# Nanobody replacements against a Paceibacterota nucleotidyltransferase domain

The nanobody covered a hydrophobic patch of strand and helix, bordered by charged side chains, on a polymerase beta nucleotidyltransferase domain-containing protein from Candidatus Paceibacterota. All structures and effects on binding described here were computed, and none was tested experimentally.

Target sequence: MTDLNIITSDFKDSDVSFVGLFGSRASGVHTAGSDYDFLIEFEPDKKYTMLDLSNLKGRLEKRLGASVDLVTTNSIHPYMKKNILSNIQVLYDTRSRSSFS

Starting nanobody: EVQLQASGGGLVQPGGSLRLSCAASGITVRSALMSWYRQAPGKQREVVATIFPHGFTLYQDSVEGRFTISRDMAKNTVYLQMNSLKPEDTAVYFCNAKWAIGGGREYWGQGTQVTVSS

Predicted starting complex, target first:
Amino acid sequence: MTDLNIITSDFKDSDVSFVGLFGSRASGVHTAGSDYDFLIEFEPDKKYTMLDLSNLKGRLEKRLGASVDLVTTNSIHPYMKKNILSNIQVLYDTRSRSSFS
Amino acid sequence: EVQLQASGGGLVQPGGSLRLSCAASGITVRSALMSWYRQAPGKQREVVATIFPHGFTLYQDSVEGRFTISRDMAKNTVYLQMNSLKPEDTAVYFCNAKWAIGGGREYWGQGTQVTVSS
């Protein structure tokens, strides 16, 4: 089992506030060569570009040794919706570790 | 220990409304992925609606536009507002939580019966 904690810093450094895993790796039907499918949300006031996403994708692929698909809430294709609903696993959420005073 | 207590079910006529509540303890609804599932007699349990920690919502196609999932952080409670109810919505409804801190653990509440008939 791959310890996905190794990628937590990559998400944090990119101001990602939520990461969920879906797709074949979340449902357990994957092979070693299967893509990682991540649903992500950035910090609410973060402005990001397609270059930011491409750079994050590239870093994750190097660490994981497999292709990575990054999906934001604005890019959920209808075909993904059922898998996300049924299989998503929460990997990382900055709000679970902090409270505002 | 995590507990999820679903309530608010009942008998309602077609076109009616109900609001289900899921009171949580041992887990914070703000930081969990919270879902409502339902199971009709003889059918497999299916996800109805999900609210993500940052507030994004997804709905099963058959309920989108009629059902609304929401949260009250102060009461640590998740709701499912069900409008324009149809006989095919008849099922036992279950609250579910997924929490990354618990190693990706999944927690289920007891069901509450919703019956839609004339």

Residues are numbered sequentially along each chain, without an antibody numbering scheme. Each variant carried one nanobody replacement and was compared with the parent, the best design up to that point.

## CDR1 and CDR2 over the hydrophobic patch

Leu33 to Ile, in CDR1, ranked far worse. The leucine had rested against target Ile88 and Val90, whereas the variant could not be placed reliably. Isoleucine is equally large but branches next to the backbone, so shape probably mattered here as well as hydrophobicity.

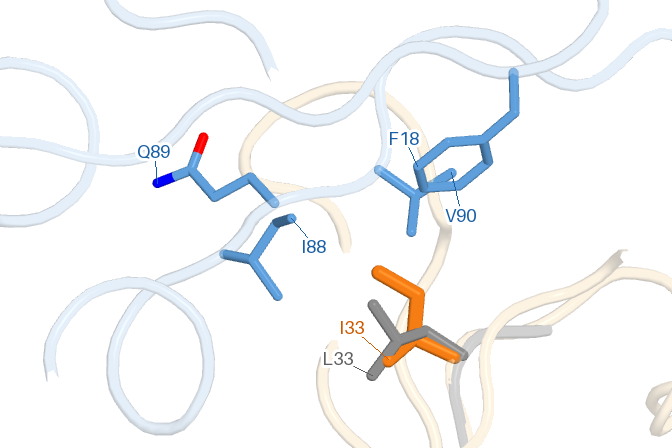
Leu33 to Ile, laid onto the parent's pose near target Phe18, Ile88 and Val90, with the old side chain gray, the new one orange and target residues blue. Here and below, any dashes link polar atoms that lie close in one sampled model; the text goes by what most predictions agree on, which may be fewer bonds.

Phe56 to Trp, in CDR2, was strongly disfavored by the calculation. Phenylalanine had lain against target Thr73 and Ile76. No dependable binding geometry emerged with tryptophan, whose double ring may have been too large for that space.

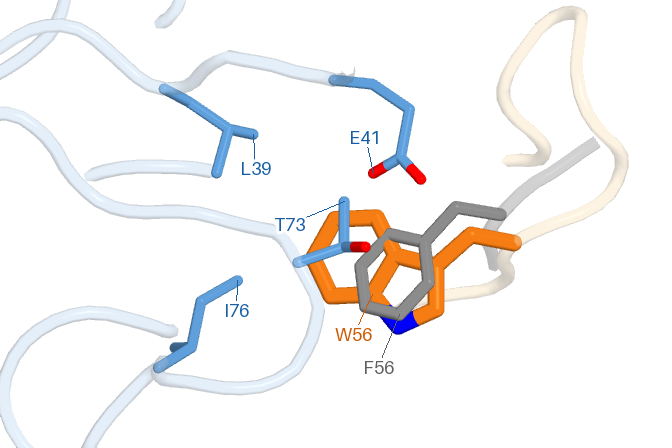
Phe56 to Trp near target Leu39, Glu41, Thr73 and Ile76.

Ser31 to Asn, in CDR1, ranked better and became the parent. Both side chains touched target Ser96. The nanobody shifted, losing the contacts of its Pro53 with target Phe18 and Asp93 and a hydrogen bond from its Tyr59 backbone to target Lys81. These changes did not explain the gain.

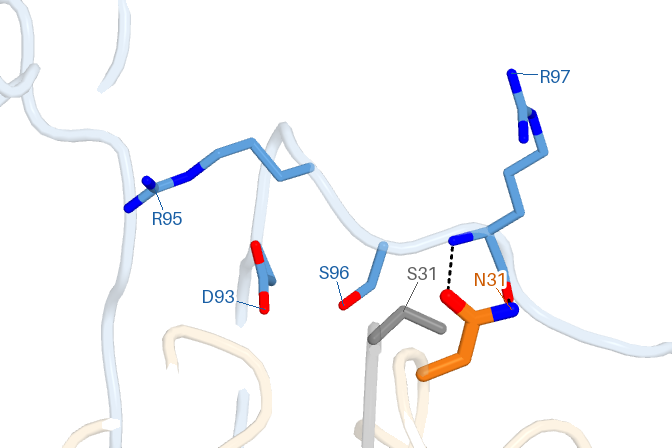
Ser31 to Asn near target Asp93, Arg95 and Ser96.

The calculation disfavored Phe56 to Tyr. The ring still met target Thr73 and Ile76, but the pose moved: nanobody Asn31 traded target Ser96 for Arg95, and nanobody His54 left target Phe18. Together with the tryptophan result, this suggested little tolerance for a larger or more polar ring.

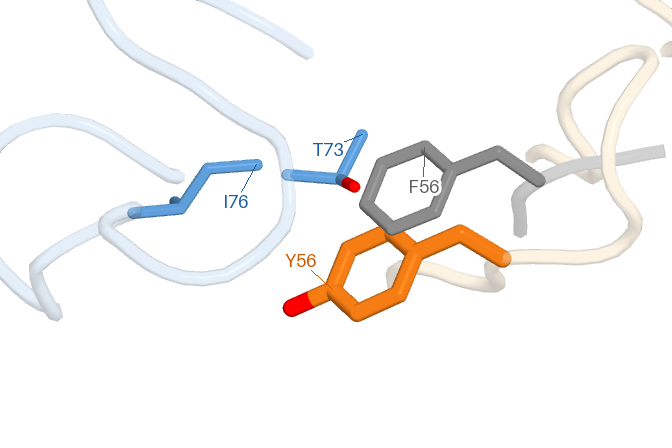
Phe56 to Tyr beside target Thr73 and Ile76.

Leu33 to Val ranked worse. In this parent the leucine touched target Val90, and valine reached target Phe18 as well. However, the nanobody shifted and its Phe52 lost target Ile88. Valine shares isoleucine's early branch, which may have seated the neighboring residues less well.

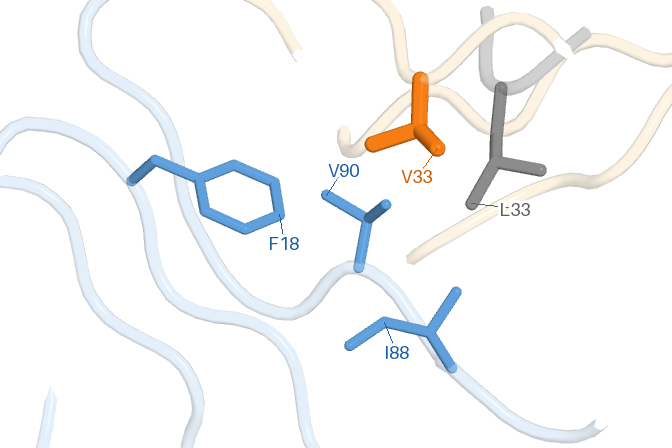
Leu33 to Val near target Phe18, Ile88 and Val90.

Phe52 to Met, in CDR2, also ranked below the parent. Methionine kept the same target partners, Phe18, Leu39 and Ile88, so lost contacts did not account for the result. A flat, rigid ring plausibly filled this hydrophobic site better than a flexible chain.

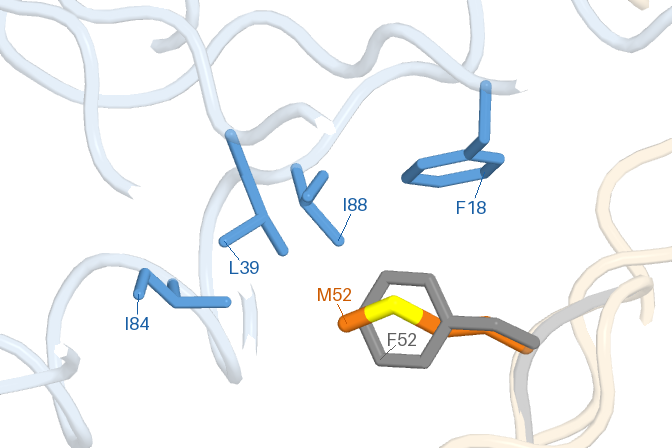
Phe52 to Met among target Phe18, Leu39, Ile84 and Ile88.

With Leu58 to Phe, in CDR2, the design ranked far worse. Leucine had nestled against Lys81, Ile84 and Leu85 on a target helix, and the variant's placement was uncertain. The ring preserved hydrophobicity but may have been too bulky to fit.

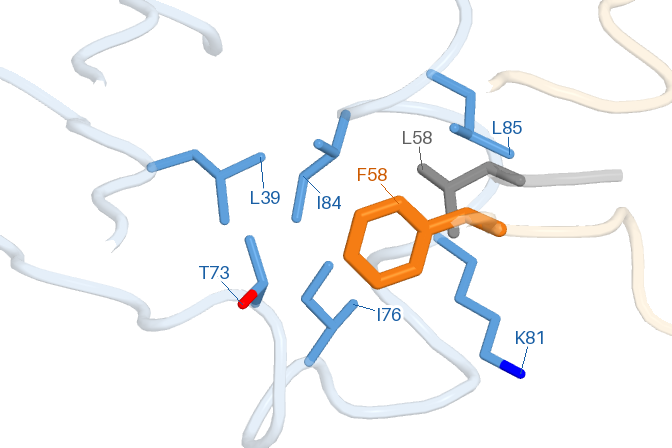
Leu58 to Phe near target Ile76, Lys81, Ile84 and Leu85.

## The rim, the strand and the helix

Asn31 to Asp left the ranking about level, and the parent was kept. Aspartate touched target Ser96 just as asparagine had. Although target Arg95 was nearby, the negative charge produced no new salt bridge or evident advantage.

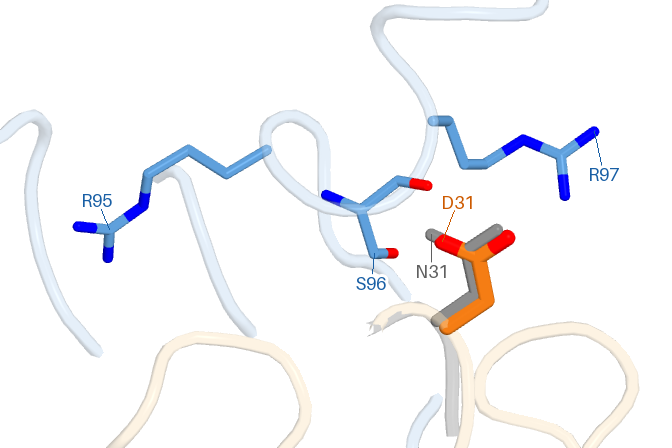
Asn31 to Asp near target Arg95, Ser96 and Arg97.

Ile101 to Gly, in CDR3, was neither favored nor disfavored and was not carried forward. Isoleucine had contacted target Val90 and Leu91, with a backbone-to-backbone hydrogen bond to Val90, while glycine only grazed them. New contacts of nanobody Pro53 with target Phe18, and nanobody Ala100 with target Tyr92, may have compensated.

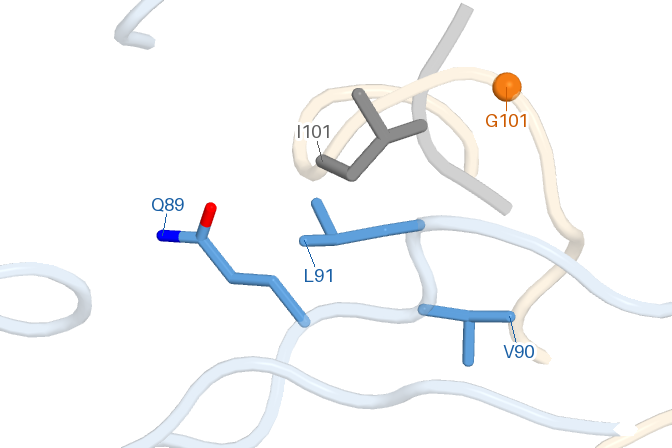
Ile101 to Gly beside target Gln89, Val90 and Leu91.

Leu58 to Ser was heavily disfavored. The leucine's contacts with target Lys81, Ile84 and Leu85 gave way to a complex with no well-defined arrangement. A small polar side chain would probably leave that hydrophobic stretch of helix uncovered.

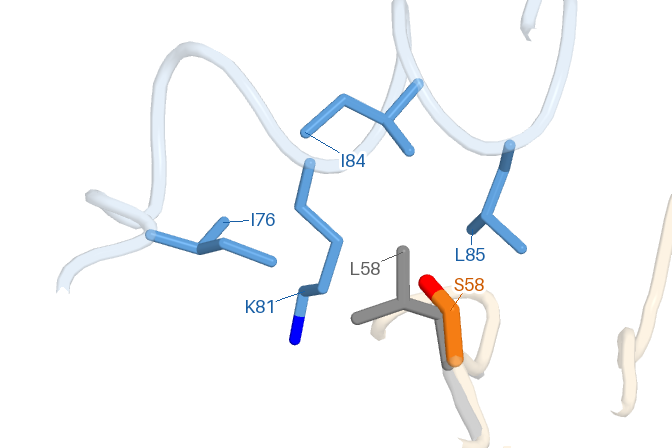
Leu58 to Ser, laid onto the parent's pose near target Lys81, Ile84 and Leu85.

Leu33 to Phe ranked far below the parent. Leucine had touched target Val90, but the phenylalanine variant found no convincing fit. With larger, smaller and differently branched side chains all disfavored, this position appeared to depend on leucine's particular shape.

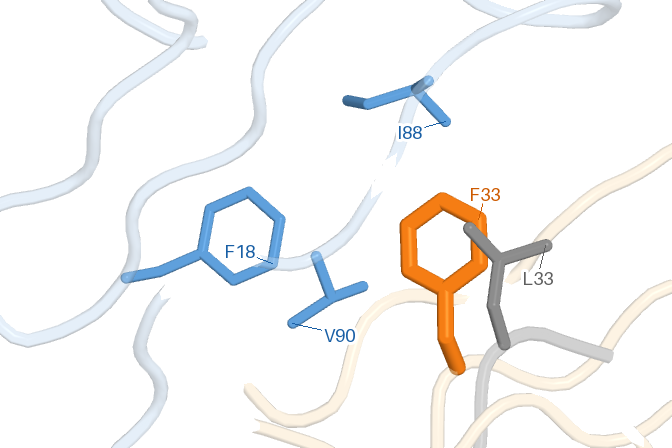
Leu33 to Phe near target Phe18, Ile88 and Val90.

Leu58 to Gln ranked much worse, again without a trustworthy model of the complex. Glutamine is close to leucine in size, but would bring a polar amide toward target Ile84 and Leu85. The site seemed to require both moderate size and a nonpolar surface.

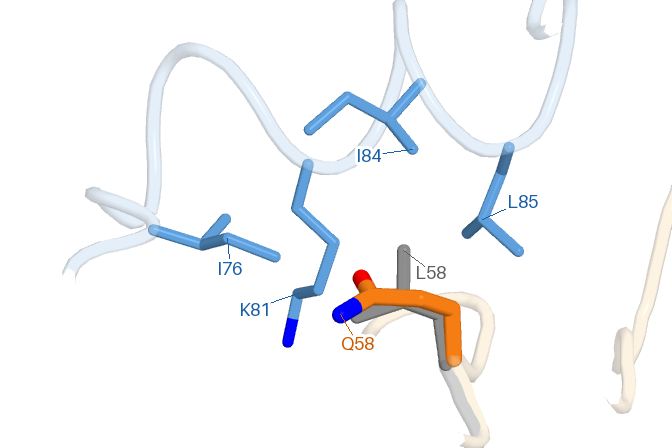
Leu58 to Gln, laid onto the parent's pose near target Lys81, Ile84 and Leu85.

## The charged border

His54 to Ser, in CDR2, was favored by the calculation and carried forward. Histidine had leaned on target Phe18 and Arg95, whereas serine hydrogen-bonded to target Glu41 through both its backbone and its hydroxyl. The pose shifted, bringing nanobody Leu33 against target Phe18 and Ile88 and nanobody Pro53 against Phe18, while nanobody Asn31 left target Ser96. The small donor likely suited the carboxylate and allowed closer hydrophobic packing.

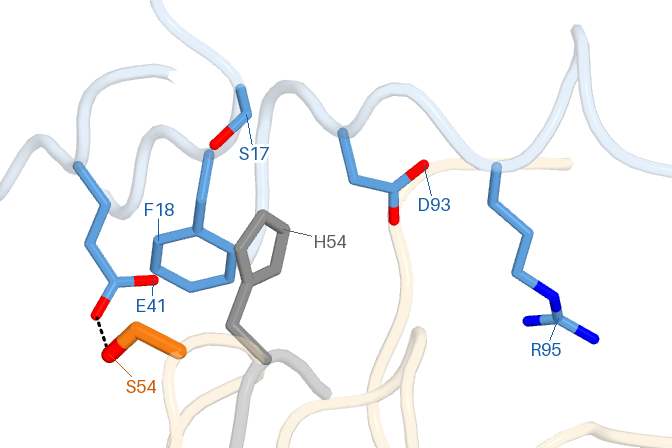
His54 to Ser near target Ser17, Phe18, Glu41 and Arg95.

Trp99 to Arg, in CDR3, ranked better and gave the next parent. Tryptophan had only brushed target Val90, Asp93 and Arg95. Arginine lay against the latter two and formed a salt bridge with Asp93. That pairing apparently outweighed both the nearby positive charge of Arg95 and the lost contact between nanobody Leu33 and target Ile88.

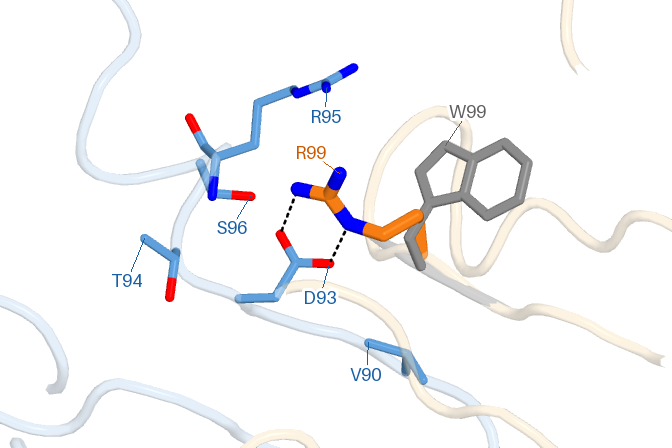
Trp99 to Arg near target Val90, Asp93, Thr94 and Arg95.

## The central patch

Leu33 to Val, retried in this parent, again ranked worse. Both residues touched target Phe18 and Val90, but nanobody Phe52 once more lost target Ile88, and nanobody Lys98 lost target Val90. The repeat supported the idea that leucine helped position its neighbors.

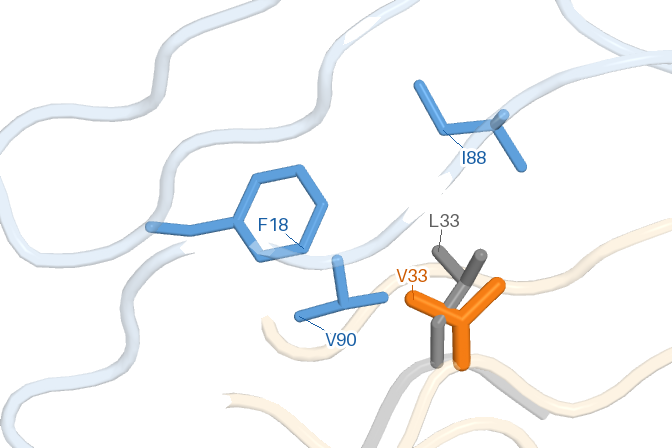
Leu33 to Val beside target Phe18, Ile88 and Val90.

Thr50 to Phe, in CDR2, ranked about the same and was not retained. Threonine had scarcely reached target Leu85, while the ring contacted target Ile84, Leu85 and Ile88. Nanobody Phe52 meanwhile exchanged Ile88 for target Thr73, so the new ring may have partly taken over existing packing.

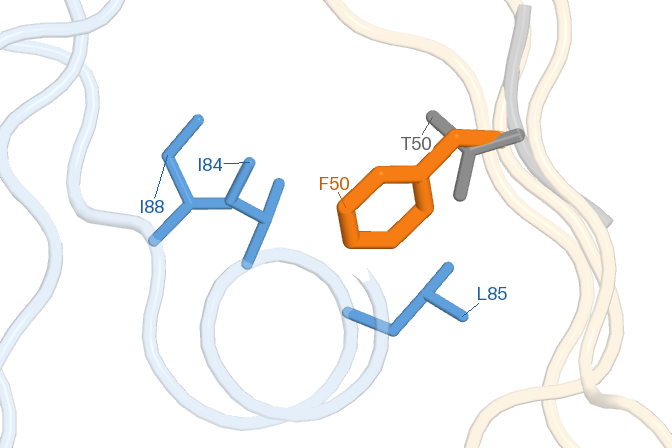
Thr50 to Phe against target Ile84, Leu85 and Ile88.

## The loops around target Asp93 and Arg95

The calculation favored Ile101 to Pro, which joined the parent. Isoleucine had by then been resting on target Arg95, and proline met target Leu91 instead. The backbones of nanobody Ala100 and Gly104 gained hydrogen bonds to Arg95, and nanobody Arg99 gained one to target Thr94, although nanobody Lys98 left target Val90. Proline may have held CDR3 in a useful shape, something flexible glycine could not have offered in the earlier parent.

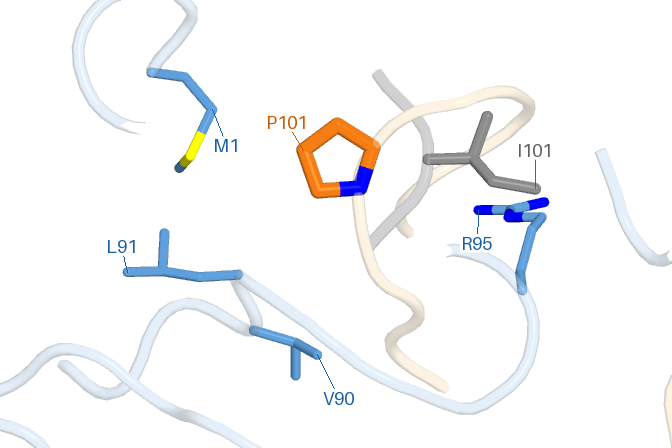
Ile101 to Pro near target Val90, Leu91 and Arg95.

Pro53 to Thr, in CDR2, ranked worse. Proline had touched target Phe18, whereas threonine contacted target Arg95 and hydrogen-bonded to target Asp93. Nanobody Arg99 lost its salt bridge to Asp93 and its bond to target Thr94, and the backbone of nanobody Ser54 released target Glu41. The new hydroxyl seemed to compete with a better polar network.

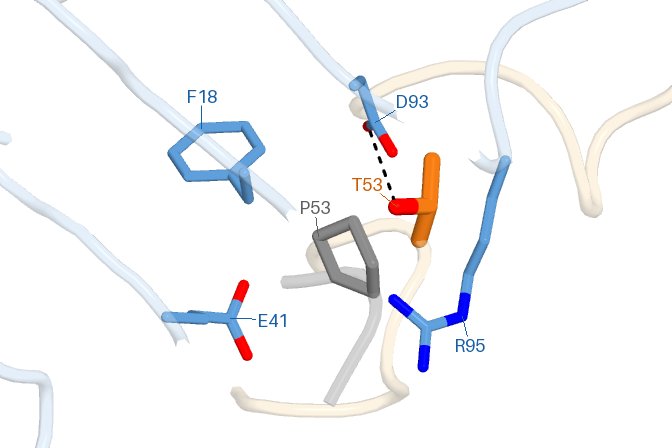
Pro53 to Thr near target Phe18, Glu41, Asp93 and Arg95.

Arg99 to Ile was strongly disfavored. Arginine's salt bridge to target Asp93 and hydrogen bond to target Thr94 were replaced by marginal contact with target Val90. The pose shifted, breaking backbone hydrogen bonds from nanobody Ala100 to target Asp93 and Arg95 and from nanobody Ser54 to target Glu41. Arginine had probably anchored this edge, which a short nonpolar side chain could not do.

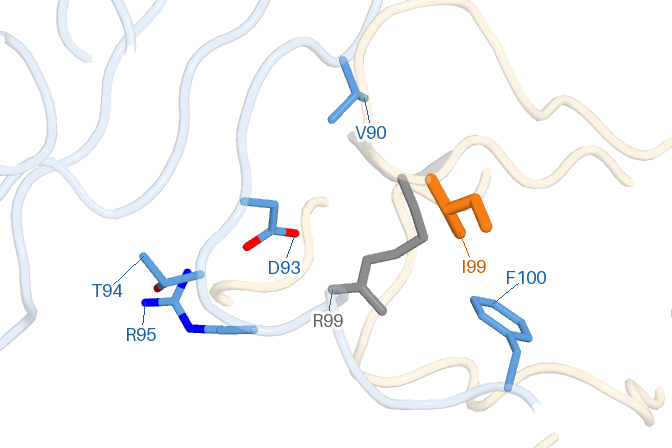
Arg99 to Ile near target Val90, Asp93, Thr94 and Arg95.

## What the target wanted from a binder

The best design combined Ser31 to Asn, His54 to Ser, Trp99 to Arg and Ile101 to Pro. It ranked far better than the start, with a confidently predicted interface.

Final nanobody: EVQLQASGGGLVQPGGSLRLSCAASGITVRNALMSWYRQAPGKQREVVATIFPSGFTLYQDSVEGRFTISRDMAKNTVYLQMNSLKPEDTAVYFCNAKRAPGGGREYWGQGTQVTVSS

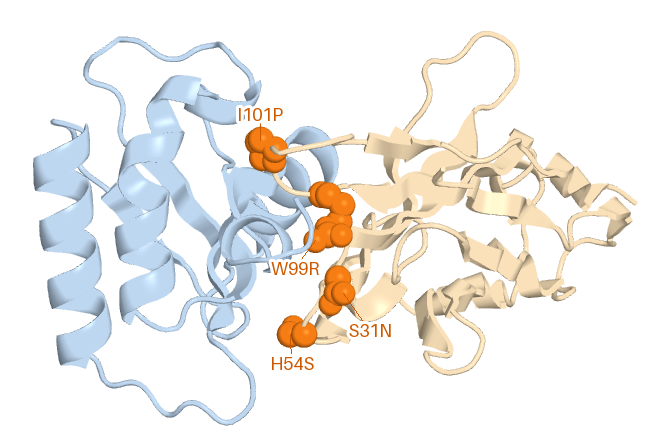
The final complex, with the target pale blue, the nanobody pale orange and side chains that differ from the start as orange spheres.

The predictions favored a closely fitted hydrophobic center: nanobody Leu33 on target Phe18 and Val90, Phe52 on target Phe18, Leu39 and Ile88, Phe56 on target Thr73 and Ile76, and Leu58 on the target helix. Every replacement tried at these nanobody positions ranked lower, including conservative ones.

At the border, they favored a small hydrogen-bond donor at nanobody position 54 for target Glu41, arginine at 99 for target Asp93, and prolines at 53 and 101, beside target Phe18 and Leu91 respectively. Asparagine and aspartate were comparable at nanobody position 31, and extra bulk at 50 brought no clear benefit.

The changes to avoid, according to the calculation, were altered size or branching in the center, polar side chains at nanobody position 58, and replacements that disrupted the pairing of nanobody Arg99 with target Asp93.